Designing a minibinder against a bacterial aspartate kinase

Let's begin with a glutamine. It sits on a helix near the end of our target, a sequence from a bacterial aspartate kinase, and it offers a binder both an amide for hydrogen bonding and a short carbon chain to lean on.

Here is the target: MSSVSDLSLLLQQMNPVLQPGAFVFTTSSEPHPAWESPAVAIVKEPEGITYVLPRSLADAEGIVYDFVAAWIMLTVHSDLEAVGLTAAVSTALADAGISCNVVAGFYHDHLFVPQEKQSAAMKALQQLTLV

And here is the starting binder, 83 residues long: MKLEDIAEKYRYNGDILKVKAKNEFSAEEVLEVILEEGKKKKLKSVQAFNDDFYINLERDGDKYLVIVLTDEGDKEFYVDANN

Every structure and outcome we look at is computed, and none has been measured in the laboratory.

Our glutamine is the target's Gln126. The site around it combines the helical stretch from Gln118 to Leu130 with a more extended segment around Asn15, Val17 and Leu18. The binder meets both with side chains from its strands. Each trial is compared with the current lead, which at first is the starting design.

Trial 1. If the binder takes on Q47E, its predicted engagement with the target is severely impaired. Gln47, on the binder's third strand, hydrogen bonds to the target's Asn15, Gln126 and Pro16 backbone. With glutamate, the binder can no longer be placed reliably. The shape hardly changes, so the likely trouble is trading a hydrogen bond donor for a negative charge inside the interface.

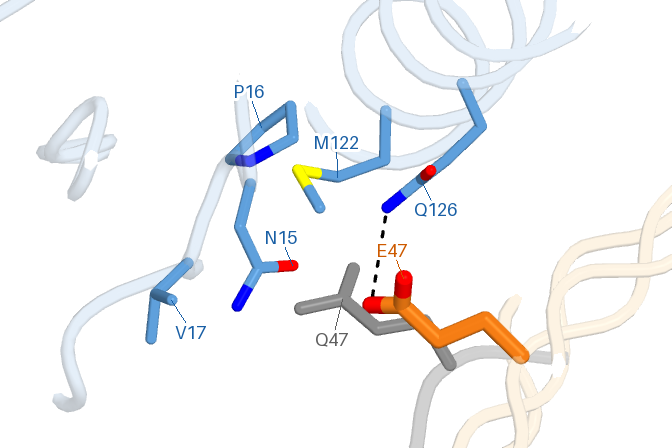
Q47E beside target Asn15, Pro16 and Gln126, with the old side chain in gray, the new one in orange and target residues in blue. Only one of the repeated predictions is pictured each time, with dashes for its possible hydrogen bonds; a bond that most other predictions lack is treated as absent in the text.

Trial 2. Introduce K18R and what you get is a steep decline in predicted binding. Lys18, on the binder's second strand, hydrogen bonds to the target's Met14 backbone, Gln126 and Thr129, and lies against Leu130. Arginine gains Asn15 but gives up Met14 and Leu130, and the binder's first strand loses hydrogen bonds to the end of the target's helix. Its bulkier tip seems to shift the whole fit.

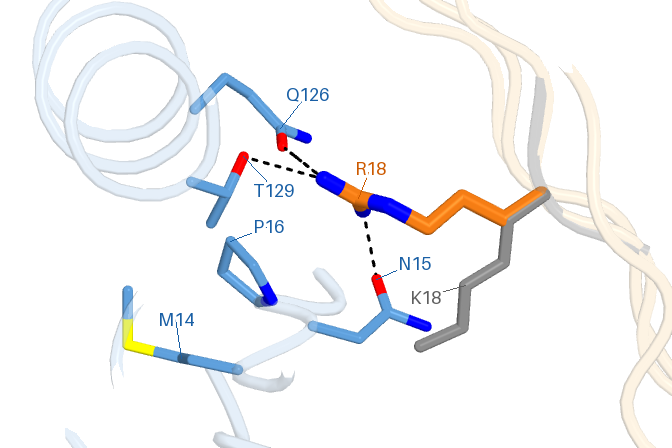
K18R near target Met14, Asn15, Gln126 and Thr129, with the old binder overlaid on the new pose.

Trial 3. In simulations of the complex, the I67V variant is predicted to bind less favorably than the current lead. Ile67, on the binder's fifth strand, rests against the target's Leu18 and Pro20. Valine holds neither steadily, which suggests that one carbon less leaves it too short for this hydrophobic patch.

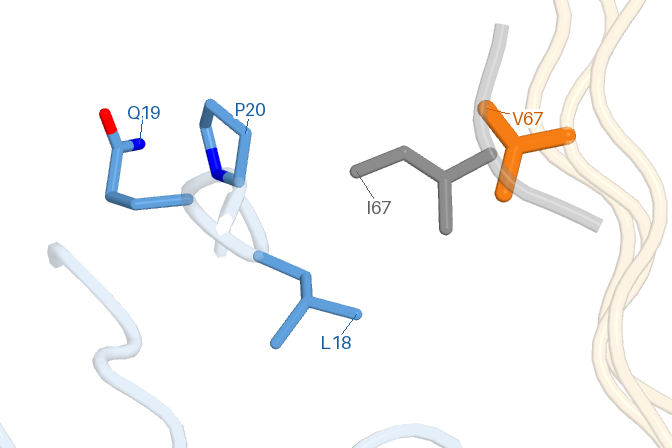
I67V with target Leu18, Gln19 and Pro20.

Trial 4. Give the binder I16D, and its engagement is expected to suffer badly. Ile16, on the binder's second strand, covers the target's Asn15. Aspartate only grazes that residue, and binder Gln47 loses its hydrogen bond to it too. Even a polar target residue, it appears, can be better served by nonpolar cover than by a charge.

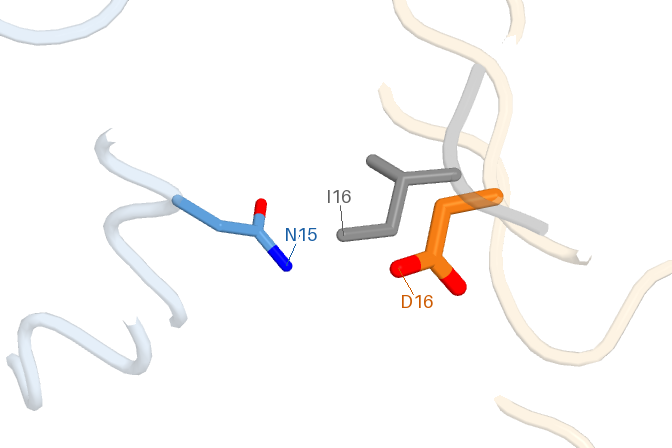
I16D next to target Asn15.

Trial 5. Introduce Q47A and you get a large improvement in predicted binding. Alanine gives up the glutamine's hydrogen bonds but still touches the target's Gln126, while binder Ser45 picks up a bond to target Asn15. Perhaps this spot is too crowded for a long polar side chain to repay the cost of shedding its water. This variant becomes the current lead.

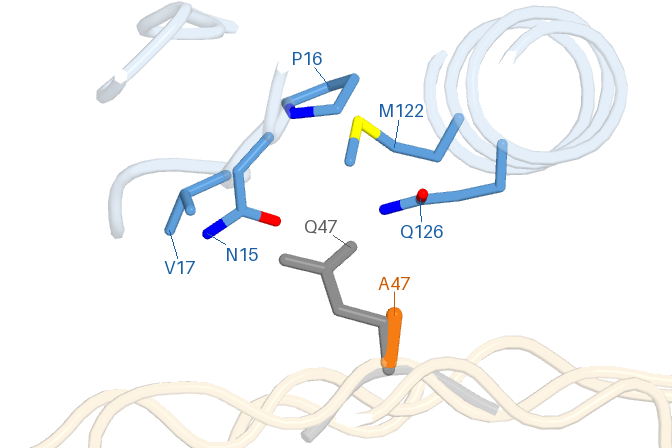
Q47A among target Asn15, Pro16, Met122 and Gln126.

Trial 6. In the modelled complex, the L69A variant is expected to bind less well than the current lead. Leu69, on the binder's fifth strand, spans both halves of the site, touching target Leu18, Gln118 and Ser119. Alanine scarcely reaches them and probably leaves a gap, so we keep the leucine.

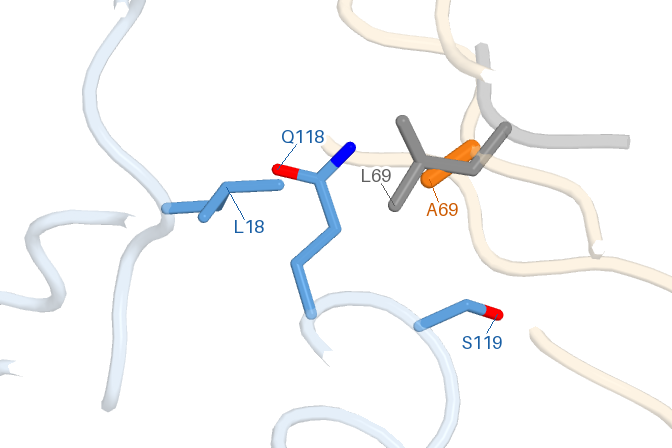
L69A facing target Leu18, Gln118 and Ser119.

Trial 7. If the binder takes on E58W, its predicted engagement is essentially preserved. Glu58, on the binder's fourth strand, lies against the target's Val17. Tryptophan does the same and extends to target Thr75, while binder Asn56 engages target Leu18. The extra contacts bring no clear benefit, and the edit is left behind.

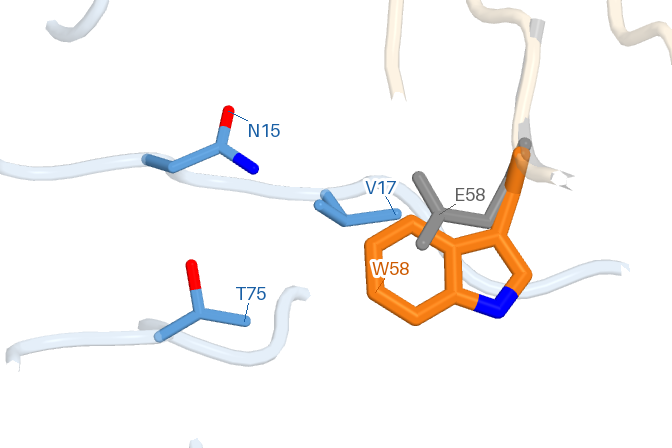
E58W with target Asn15, Val17 and Thr75.

Trial 8. Introduce K18Q, G38A and G73E together, and predicted binding declines. Binder Gln18 keeps hydrogen bonds to the target's Met14 and Gln126, but loses the one to Thr129 along with the lysine's packing. Binder positions 38, in the helix, and 73, on the sixth strand, have no lasting target contact before or after. Position 18 is the natural suspect, though replacing glycines could also strain the fold.

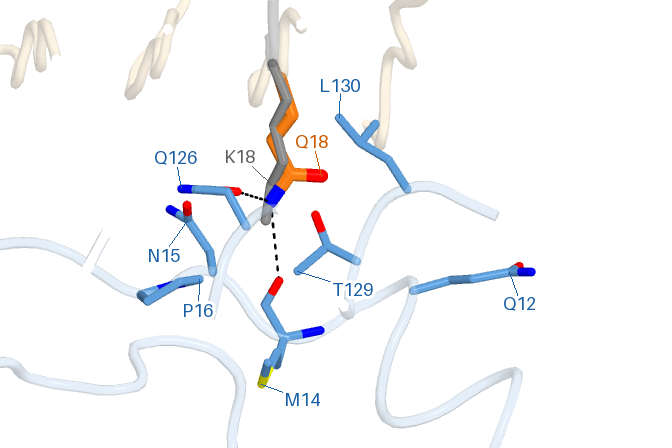
K18Q amid target Met14, Asn15, Gln126, Thr129 and Leu130.

Trial 9. In simulations, the variant with K20V, F53Q and Y54W is predicted to bind far less favorably than the current lead. Binder Lys20 and Phe53 merely brush the target, whereas Tyr54, on the fourth strand, lies across target Met122, Lys123 and Gln126 and hydrogen bonds to the last. The variant has no dependable bound arrangement. Tryptophan may be too bulky, but we cannot separate the edits.

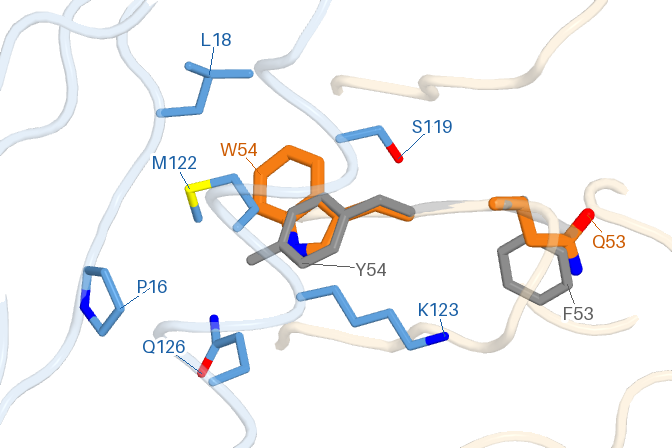
Y54W and F53Q near target Met122, Lys123 and Gln126.

Trial 10. If the binder takes on N56H, I67V and D74F, its engagement is predicted to be greatly impaired. On the binder's fourth strand, His56 settles against target Val17, which the asparagine only skims. But binder Val67 lets go of target Leu18, and Phe74, on the sixth strand, loses the aspartate's hydrogen bond to target Gln118. I67V is unfavorable alone, so it plausibly explains part of the loss.

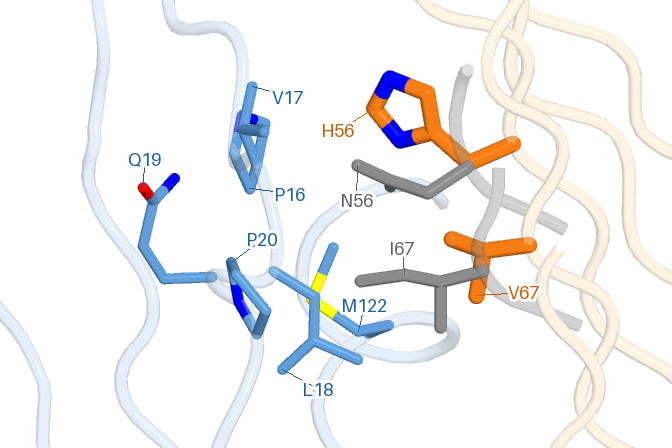
N56H and I67V along target Val17, Leu18 and Pro20.

Trial 11. Introduce V19I and you get no real shift in predicted binding. Val19, on the binder's second strand, has no persistent contact with the target, and isoleucine only just reaches target Leu130. The position looks peripheral, and the current lead stands.

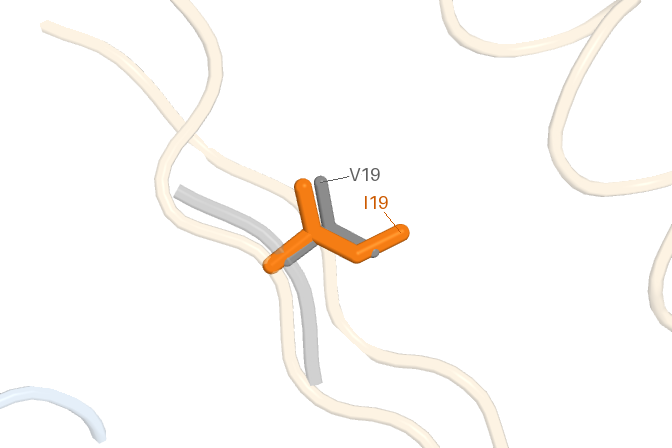
V19I, with no target residue near enough to be drawn.

Trial 12. In the computed complex, the K18M variant is expected to bind less favorably than the current lead. Methionine still lies against the target's Gln126 and Leu130, but makes none of the lysine's hydrogen bonds to Met14, Gln126 and Thr129. Binder Ser45 and Ala47 lose their contacts as well. We can infer that packing alone is not enough at binder position 18.

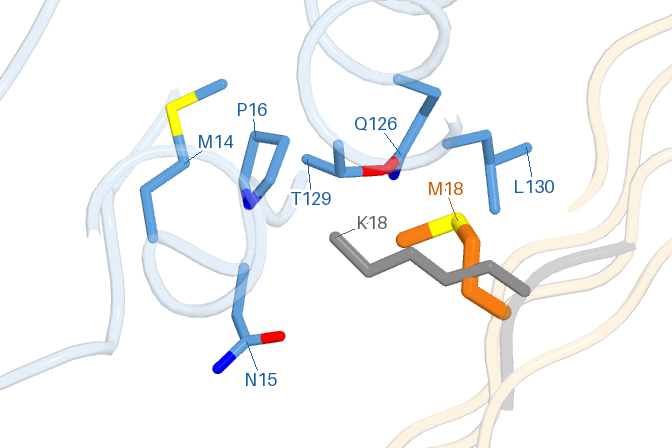
K18M beside target Met14, Gln126, Thr129 and Leu130.

Trial 13. Give the binder R11Y, L69R and E76H, and its expected engagement falls sharply. Arg11, on the binder's first strand, touches target Gln12 and Leu130 and bonds to the Thr129 backbone. Binder Leu69 bridges the site, while Glu76 sits at the fringe. After the edits, there is no trustworthy complex to inspect. A charge beside target Leu18 could be costly, as could losing the backbone bond.

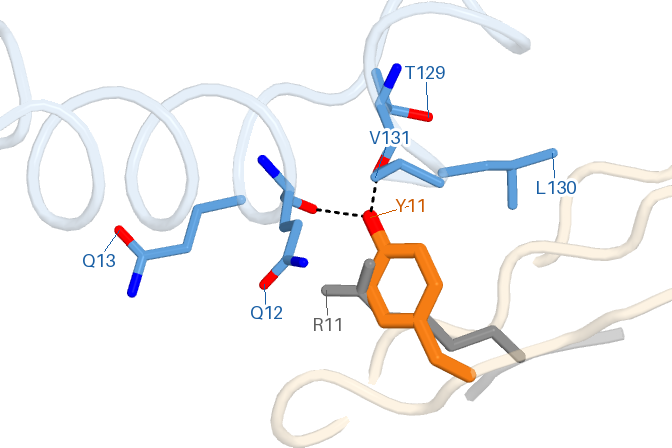
R11Y near target Gln12, Thr129 and Leu130.

Trial 14. Introduce K18H, D52N and N56Q, and what you get is an improvement in predicted binding. Binder His18 loses the bond to target Met14, but retains those to Gln126 and Thr129 and still rests on Leu130. Binder Gln56, longer than the asparagine, now lies against target Val17 and Leu18 and hydrogen bonds to the Leu18 backbone. Asn52, in a binder loop, remains at the margin of target Lys123. Elsewhere, binder Asn13 gains a bond to the target's Gln13 backbone, while binder Tyr54 withdraws from target Lys123 and Gln126. The added reach at position 56 is an appealing explanation, but no edit is tested alone. All three pass into the current lead.

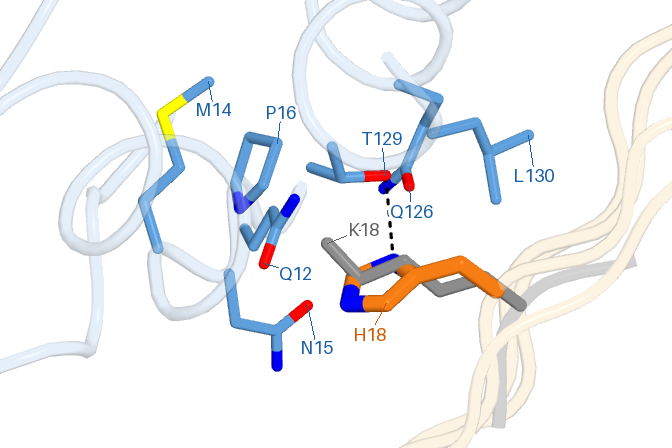
K18H among target Asn15, Gln126, Thr129 and Leu130.

Trial 15. In simulations, the L69F variant is predicted to bind about as favorably as the current lead. Binder Leu69 now touches only target Gln118 and Ser119. Phenylalanine adds Leu18, but binder Asp74 loses its hydrogen bond to target Gln118. Gain and loss may cancel, and the leucine stays.

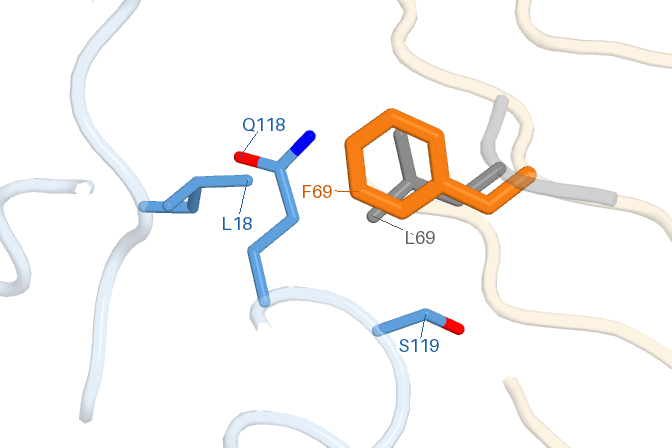
L69F with target Leu18, Gln118 and Ser119.

Trial 16. If the binder takes on K9M, A47T and Y54L, its modelled engagement is roughly preserved. Met9, on the binder's first strand, stays against target Leu130 without the lysine's backbone bond. Binder Thr47 adds a hydrogen bond to target Gln126, and binder Leu54 touches target Lys123 as well as Met122. The edits are tolerated together, possibly by offsetting one another, and none is carried forward.

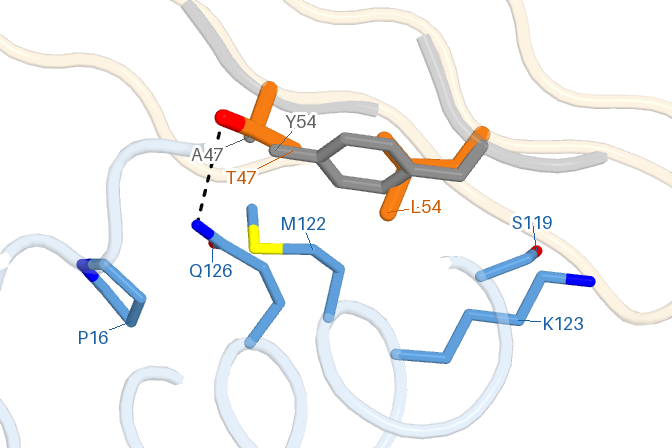
Y54L and A47T beside target Met122, Lys123 and Gln126.

Trial 17. Introduce R11L, S45W and D74N, and you get a decline in computed binding. Each edit removes a hydrogen bond, respectively to the target's Thr129 backbone, Asn15 and Gln118. The leucine still meets target Gln12 and the tryptophan finds target Val17, but that packing apparently fails to compensate. We cannot say which edit costs most, and we keep none.

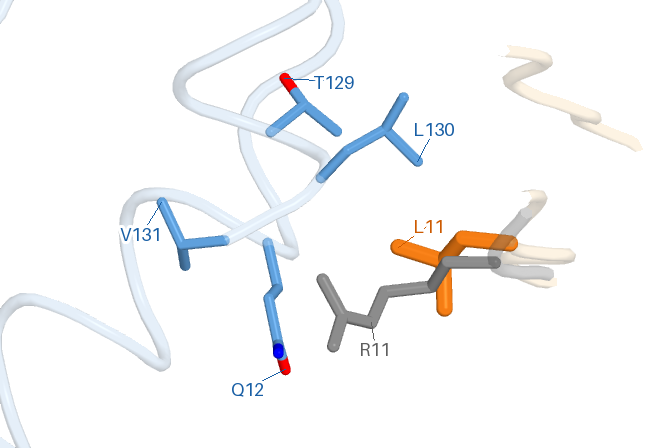
R11L near target Gln12, Thr129, Leu130 and Val131.

That leaves the design from trial 14 as the best overall, carrying K18H, Q47A, D52N and N56Q. Its predicted binding is far better than that of the starting design, and its interface is modelled with confidence.

Here is its sequence: MKLEDIAEKYRYNGDILHVKAKNEFSAEEVLEVILEEGKKKKLKSVAAFNDNFYIQLERDGDKYLVIVLTDEGDKEFYVDANN

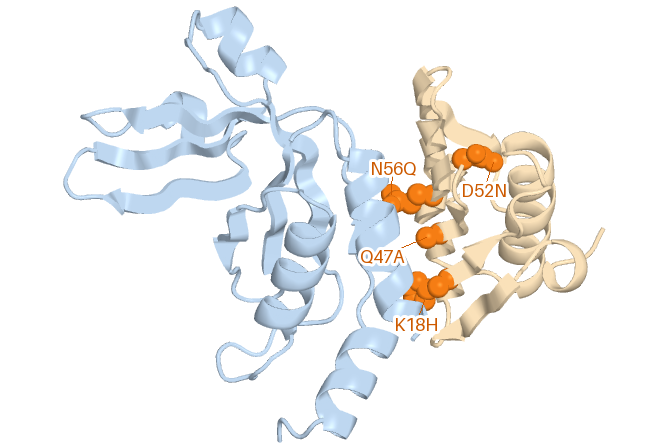
The whole final complex, with the target in pale blue, the binder in pale orange and the side chains that differ from the start as orange spheres.

So what does this target want from a binder? Opposite its Gln126, the predictions favor a small side chain at binder position 47. Alanine there is the only single edit that improves the design, and threonine is tolerated in combination. At binder position 18, they favor lysine or, with its companion edits, histidine, both of which hydrogen bond to target Gln126 and Thr129 while resting on Leu130.

Around the target's Leu18, they favor hydrophobic side chains with enough reach: isoleucine at binder position 67, and leucine or phenylalanine at 69. The best design also bonds to that target residue's backbone through Gln56, covers target Asn15 with Ile16, and lays Phe49, which no trial varies, along the target's helix. Binder Arg11, Ser45 and Asp74 supply hydrogen bonds that seem worth keeping, though they are only tested in groups.

The predictions argue against acidic residues at binder positions 16 and 47, arginine or methionine at 18, and shorter side chains at 67 and 69. Extra bulk at 58 or 69 adds contact without any clear gain in predicted binding.